Designing a minibinder against a Hallella DUF3244 domain-containing protein

Target, the DUF3244 domain-containing protein from Hallella sp.: MDSQTTYLNYKVATSNGQGSRRCPANLAFLPSTWIDETRLYMKWRCNLGTVNIYVTDAVGHVVLRNIANCNFGEVTSWDISFWATNIYTLFIMVGENSYYDTFSYNASHTC

Starting binder: NVGPDGMTPEDERQLAARFAPVPDERGGIIARFKNGMSAEELFRIMMRKPDKFSPERAVRLFTVFRKAERRRKALAQ

A model of the two together, with the target as the first chain:
Amino acid sequence: MDSQTTYLNYKVATSNGQGSRRCPANLAFLPSTWIDETRLYMKWRCNLGTVNIYVTDAVGHVVLRNIANCNFGEVTSWDISFWATNIYTLFIMVGENSYYDTFSYNASHTC
Amino acid sequence: NVGPDGMTPEDERQLAARFAPVPDERGGIIARFKNGMSAEELFRIMMRKPDKFSPERAVRLFTVFRKAERRRKALAQ
Repeated sequence: MDSQTTYLNYKVATSNGQGSRRCPANLAFLPSTWIDETRLYMKWRCNLGTVNIYVTDAVGHVVLRNIANCNFGEVTSWDISFWATNIYTLFIMVGENSYYDTFSYNASHTC
Repeated sequence: NVGPDGMTPEDERQLAARFAPVPDERGGIIARFKNGMSAEELFRIMMRKPDKFSPERAVRLFTVFRKAERRRKALAQ
């Protein structure tokens, strides 16, 4: 089985608001985010409040929609083992700020 | 059949479907993209209009524009 881990490198999509004193609105305070063949993980670097999370496939269909409100050190994860081989885009929305990165996922499950 | 803006006929169909609930915004947003505006700037414009663009709609549209933007950039090299 492929146990490859891919880390995401967020880019700014929009930046209209400011973070808190503990959590500035910048890339350094976004969750550490990675995938393996079965799951998408986020390890939170600080409490950003309510965070909206979306993943779209290459044609823009939303394949994951969630909300998180997590503290420093917490790890959240979602099962992605049923996703098709595709190019996906992950979006994170924190107040008026939003960030994204594009990643490849290769399905290794049996049909 | 990739246009100079990076859009394909499939992209046009995807945009038309995703703009159906807000047809009065379609021409303005698509025209701005065709005039060279980045997908990021278009996303910001859409997010400033929450009565027309839910976050879910905005991410769907951004993804199509981002893909076309990459092709547009490749054509300009």

All structures and binding effects described here were computed, and none was measured.

1. In the E40->L, R44->P, R60->K mutant, the binder's predicted hold on the target was weaker than that of the parent sequence, here the starting binder. E40 had hydrogen-bonded to target Y100, while R44 had rested on target T14 and R60 on target V62. The mutant could not be placed reliably, leaving its contacts unknown. Leucine cannot make that hydrogen bond, and proline may have distorted helix 3.

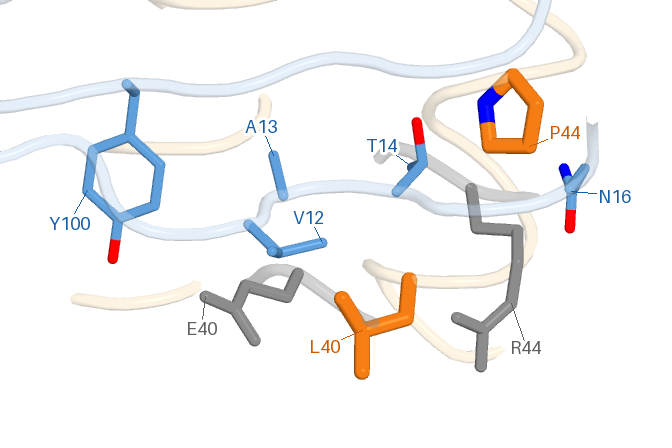
E40->L and R44->P overlaid on the parent pose near target A13, T14 and Y100, with old side chains gray, new ones orange and target residues blue. Dashes in these pictures mark polar contacts in a single prediction; the text goes by what most predictions agree on, which may be fewer bonds.

2. R44->P and F62->L on the binder: predicted binding was down against the parent sequence. Binder F62, on helix 4, had packed against the aromatic rings of target F91 and Y100. Leucine is hydrophobic too, but lacks that broad, flat face. No dependable pose emerged, and the recurring proline could have been responsible just as easily.

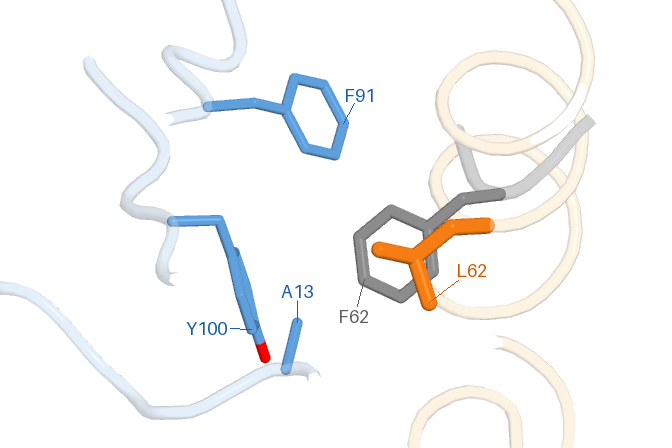
F62->L overlaid on the parent pose beside target A13, F91 and Y100.

3. The call for R18->L with R66->H was a rise in predicted binding, and both changes were kept. On helix 1, R18 had hydrogen-bonded to the backbone of target V59, whereas L18 made no lasting contact. R66 had hydrogen-bonded to target Y100, whereas H66 only grazed Y100 and T102. Elsewhere, binder E56 lost its packing on target Y54, but binder Q14 and R60 gained hydrogen bonds to the backbones of target V59 and G60, respectively. The benefit may have come from this rearranged grip on the target's loop.

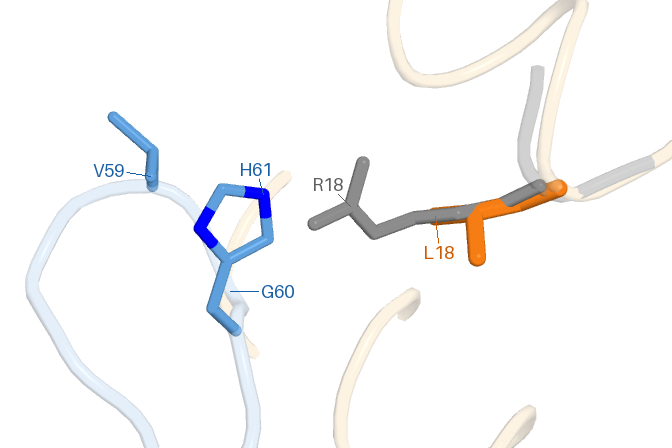
R18->L beside target V59, G60 and H61.

4. In the Q14->F, E56->D, V59->I mutant, the predicted hold was much weaker than in the new parent sequence, and the pose was uncertain. Phenylalanine could not keep Q14's backbone hydrogen bond. Binder E56 had formed a salt bridge with target R65, which the shorter aspartate might struggle to reach. Binder V59 had sat against target Y54, T56 and F91, where even one extra carbon may have been too much.

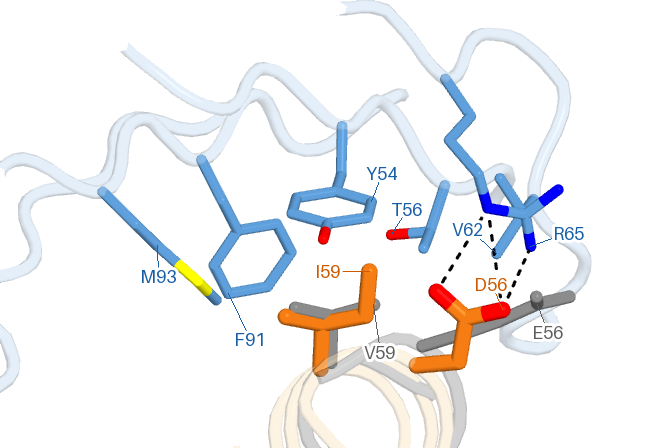
V59->I and E56->D with target Y54, T56, R65 and F91.

5. F43->Y, V59->P and K67->R on the binder: computed binding fell far below the parent sequence, with no trustworthy placement. F43, on helix 3, had covered target A13, T14 and M93, a largely nonpolar patch that might not accommodate a hydroxyl. Binder K67 had only brushed target A58. Proline at 59 removed a backbone hydrogen-bond donor from helix 4 and could have disturbed the packing on target Y54 and F91.

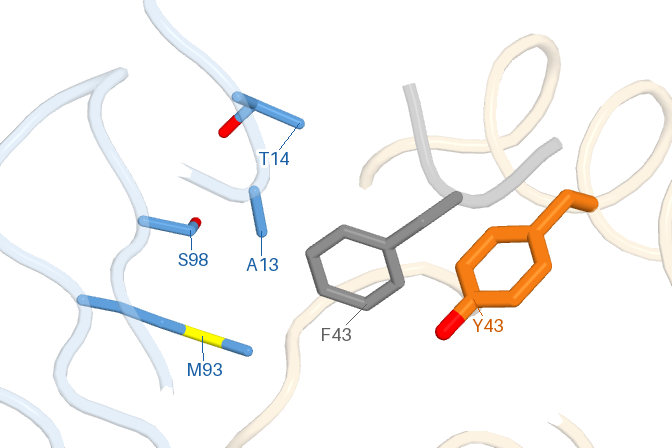
F43->Y overlaid on the parent pose near target A13, T14, M93 and S98.

6. For F43->Q, R44->K and F62->M, the call was a steep drop in predicted binding. This mutant gave up the binder rings that had lain against target M93 and against target F91 and Y100, and it shortened the side chain over target T14. Its position on the target was unresolved. Polar glutamine and flexible methionine were plausibly poor substitutes for rigid hydrophobic surfaces.

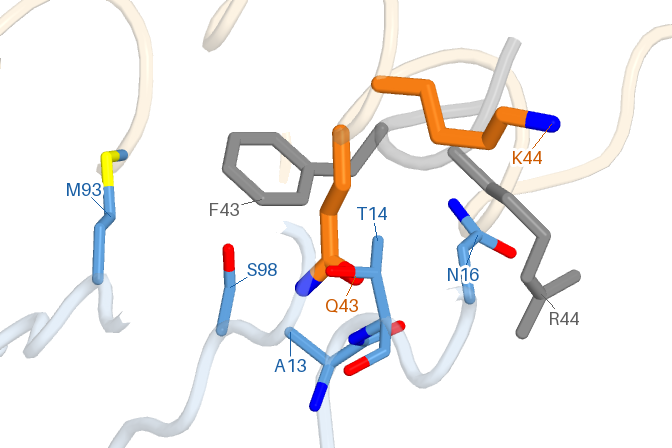
F43->Q and R44->K overlaid on the parent pose near target A13, T14 and M93.

7. With M47->L, R57->I and V59->P, the binder's modelled hold was far weaker. Binder M47 had packed against target M93, while R57 had made no persistent contact. No credible pose was found. Proline at binder position 59 was shared with mutant 5, making damage to helix 4 a reasonable suspicion, although the other changes could also have contributed.

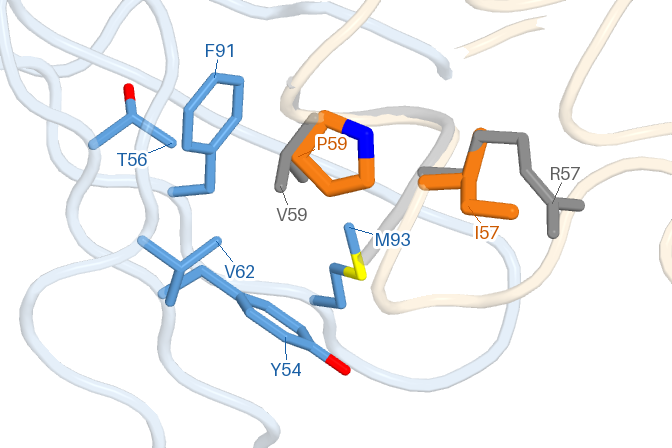
V59->P and R57->I overlaid on the parent pose near target Y54, T56 and F91.

8. E10->D, M47->F and F62->M on the binder: predicted binding was sharply down against the parent sequence. E10 had only skimmed target V59, so little direct contact was at stake there. Phenylalanine at 47 added bulk where methionine had met target M93, and methionine at 62 again removed the ring beside target F91 and Y100. Without a reliable pose, crowding and lost packing could not be told apart.

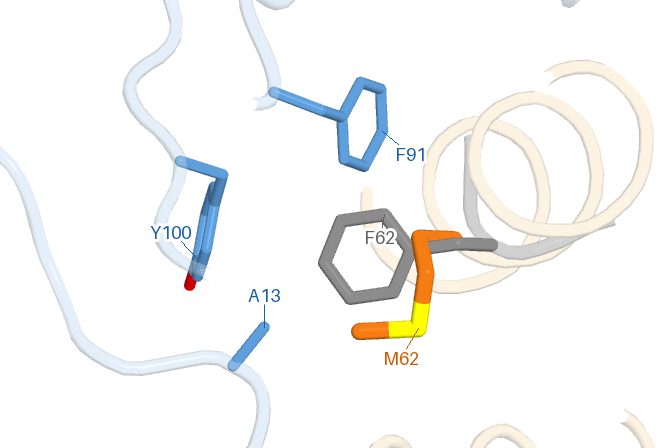
F62->M overlaid on the parent pose with target A13, F91 and Y100.

9. The call for E40->L with V59->L was much weaker predicted binding, with no settled pose. As in mutant 1, binder position 40 lost the carboxylate that had hydrogen-bonded to target Y100. Leucine at 59 suits a helix well, but is longer than valine and branches farther out. If it contributed to the loss, the likelier reason was its fit against target Y54, T56 and F91.

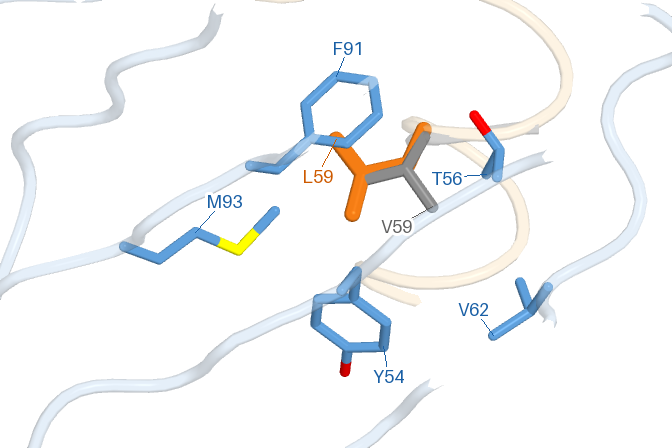
V59->L overlaid on the parent pose beside target Y54, T56 and F91.

10. In the R57->L, V59->A, K67->R mutant, the computed hold on the target was much weaker, and the binder's placement was doubtful. R57 and K67 had contributed little direct contact, which left binder V59 as the main interface residue changed. Alanine may have left a gap over target Y54 and F91. Together with the isoleucine and leucine mutants, this hinted at a narrow size preference.

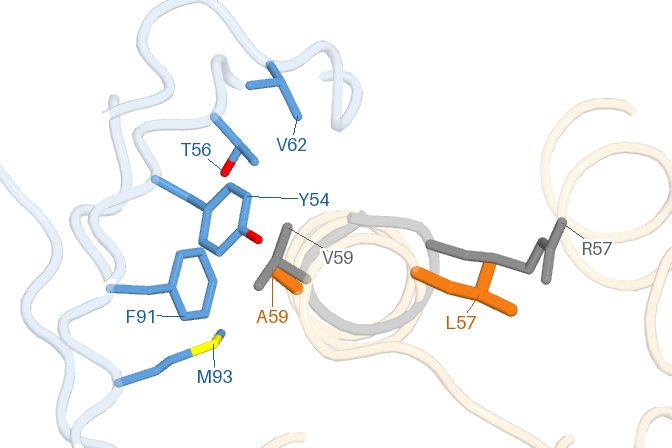
V59->A and R57->L with target Y54, T56 and F91.

11. Q14->N, E56->T and V64->P on the binder: predicted binding lay far below the parent sequence. Asparagine shortened the side chain that had reached the backbone of target V59, and threonine removed the charge that had paired with target R65. Binder V64 had scarcely met the target, but proline there could have kinked helix 4. The pose was too uncertain to separate these possibilities.

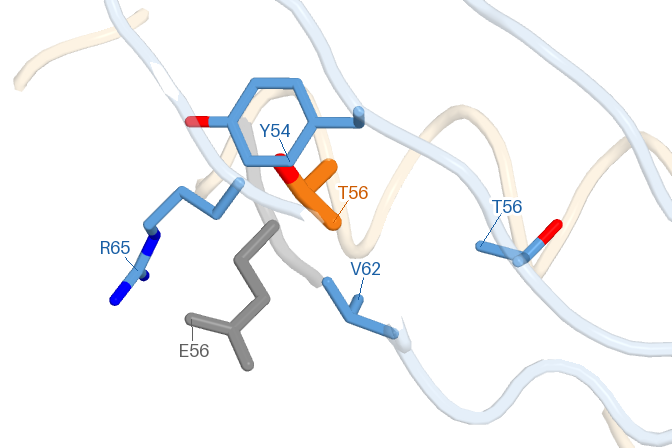
E56->T overlaid on the parent pose near target Y54, V62 and R65.

12. For E40->I, R60->Y and V64->W, the call was a large fall in predicted binding, again without a convincing pose. Isoleucine could not hydrogen-bond to target Y100. Binder R60 had lain along target G60 and V62 and bonded to the G60 backbone, an arrangement that a stiff tyrosine would be unlikely to copy. Tryptophan also added considerable bulk near target V59.

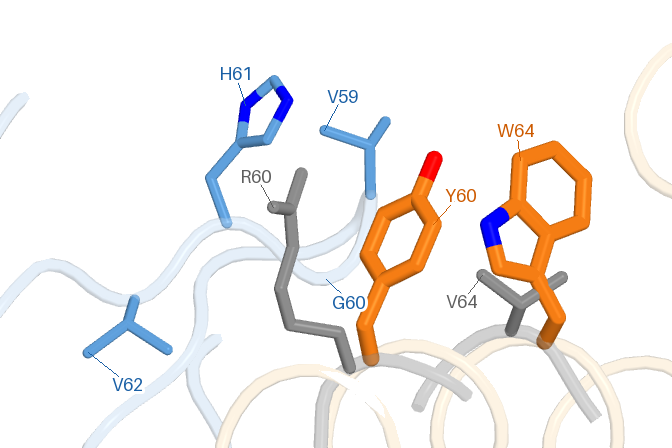
R60->Y and V64->W beside target V59, G60, H61 and V62.

13. In the Q14->L, G27->P, K67->R mutant, the predicted hold was much stronger, and this became the parent sequence. L14 traded glutamine's backbone hydrogen bond for hydrophobic packing on target V59. R67, where lysine had made only glancing contact, hydrogen-bonded to the backbone of target A58 and packed against target A58 and V59. P27, on helix 2, stayed out of the interface, and binder V59 lost contact with target T56. Closer engagement of the loop was a plausible explanation, though no change was isolated. The result also suggested that K67->R had not been the problem in mutants 5 and 10.

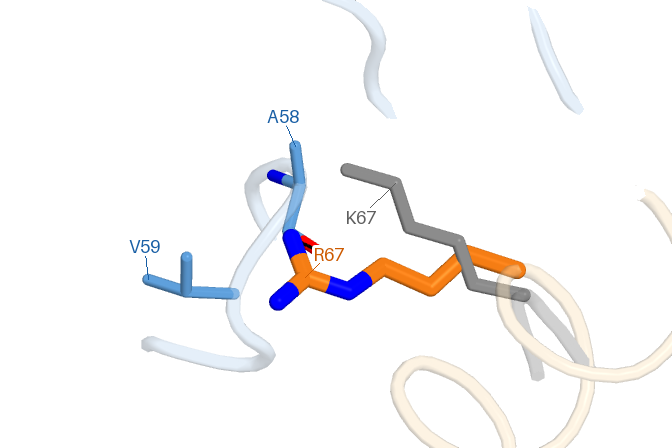
K67->R beside target A58 and V59.

14. E10->D, R44->K and E56->N on the binder: predicted binding was far down against the new parent sequence. D10 lost a marginal contact with target V59. K44 still lay on target T14 but lacked the hydrogen bond that arginine had made to the target A13 backbone. N56 lost the salt bridge with target R65 and only grazed target Y54 and V62. Binder V59 regained target T56, but this apparently could not offset the lost polar contacts.

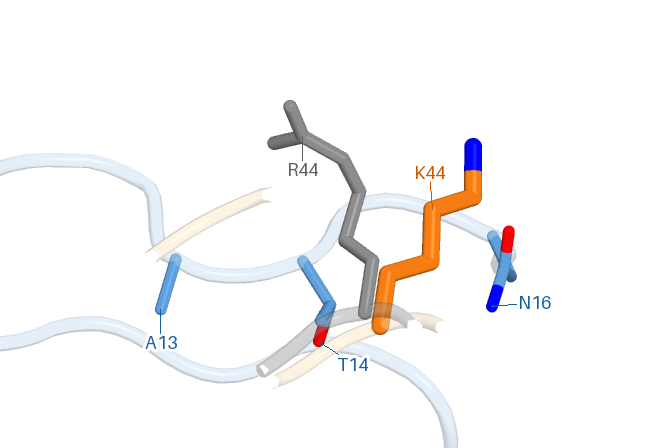
R44->K with target A13, T14 and N16.

15. The call for P55->F, E56->V and F62->R was a severe drop in predicted binding, and the mutant had no reliable pose. Binder P55 had nestled against target Y54 and M93, where phenylalanine may have been too large. Valine at 56 could not pair with target R65. Arginine at 62 put a charge in place of the ring beside target F91 and Y100.

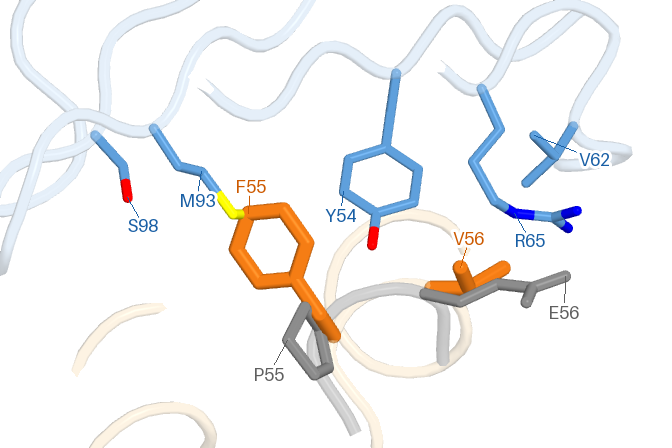
P55->F and E56->V overlaid on the parent pose near target Y54, V62, R65 and M93.

16. With I29->M, M47->R and E69->D, the binder's predicted hold was stronger, and all three changes were carried forward. Positions 29 and 69 had no sustained target contact before or after. M47 had packed on target M93, whereas R47 only brushed target T14, M93 and S98, and binder R67 lost its packing on target A58. These contacts did not explain the gain.

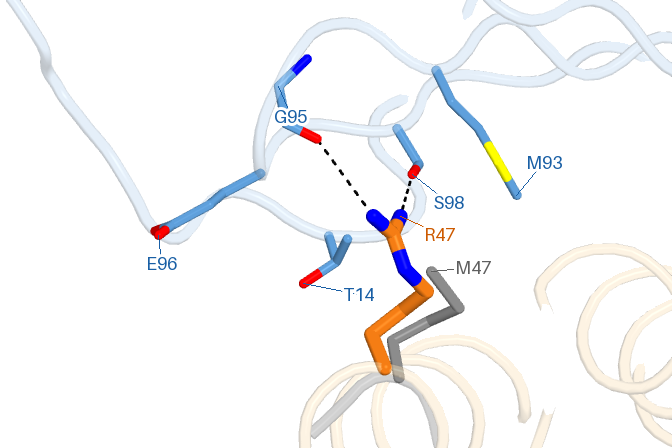
M47->R near target T14, M93, E96 and S98.

17. R44->S, F62->M and H66->R on the binder: computed binding was far below the updated parent sequence, with no dependable placement. Serine was probably too short to cover target T14 as R44 had. H66 by now packed against and hydrogen-bonded to target Y100, but arginine had done the same in the starting binder. That put more suspicion on the other changes, particularly F62->M, shared with mutants 6 and 8.

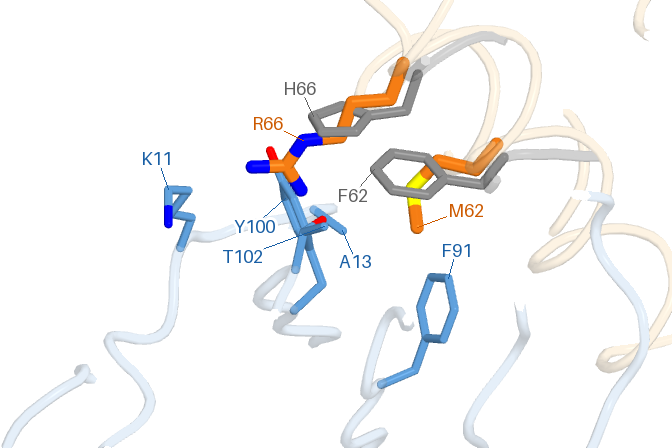
H66->R and F62->M overlaid on the parent pose near target F91, Y100 and T102.

18. For V59->A with H66->V, the call was much weaker predicted binding. Alanine reduced the binder side chain that had packed on target Y54 and F91, while valine removed both the ring and the hydrogen-bonding ability that histidine had offered target Y100. The pose was unresolved, and weakening both of these helix 4 contacts together may have been enough to unseat the binder.

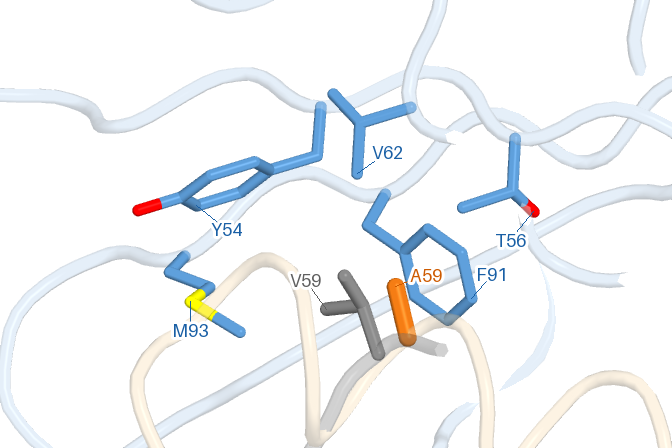
V59->A overlaid on the parent pose with target Y54, T56 and F91.

The best design overall was mutant 16, which carried Q14->L, R18->L, G27->P, I29->M, M47->R, R66->H, K67->R and E69->D. It was predicted to bind far better than the starting binder, and its interface was modelled with confidence.

Final binder: NVGPDGMTPEDERLLAALFAPVPDERPGMIARFKNGMSAEELFRIMRRKPDKFSPERAVRLFTVFHRADRRRKALAQ

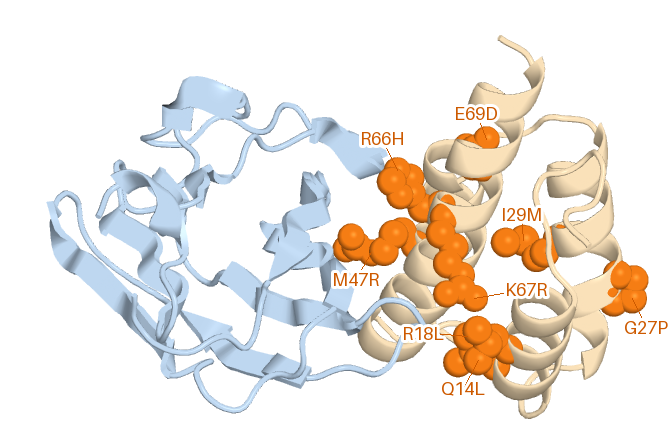
The final complex, with the target pale blue, the binder pale orange and side chains that differ from the start as orange spheres.

The predictions favored a close hydrophobic fit to the target's strands, supplied by binder helices 3 and 4. F43 covered target A13, T14, M93 and S98, and F62 met target F91 and Y100, so both positions appeared to want phenylalanine. Compact side chains suited the surface around target Y54, with binder P55 also reaching M93 and binder V59 reaching F91.

Around this core, the models favored polar side chains with matching reach. Binder E40 and H66 hydrogen-bonded to target Y100, E56 paired with target R65, and R44 lay over target T14. Binder T63, which was never varied, hydrogen-bonded to target T56. At the target's loop, the preferred arrangement used long arginines, binder R60 and R67, to bond to the backbones of G60 and A58, with nonpolar binder L14 against target V59.

The predictions argued against resizing binder V59, replacing either core phenylalanine, shortening or neutralizing E40, R44 or E56, and introducing proline at binder positions 44, 59 or 64. Because every mutant combined several changes, these remained inferences about individual positions. Each predicted gain left the hydrophobic core residues in place and changed the edge of the interface or positions outside it.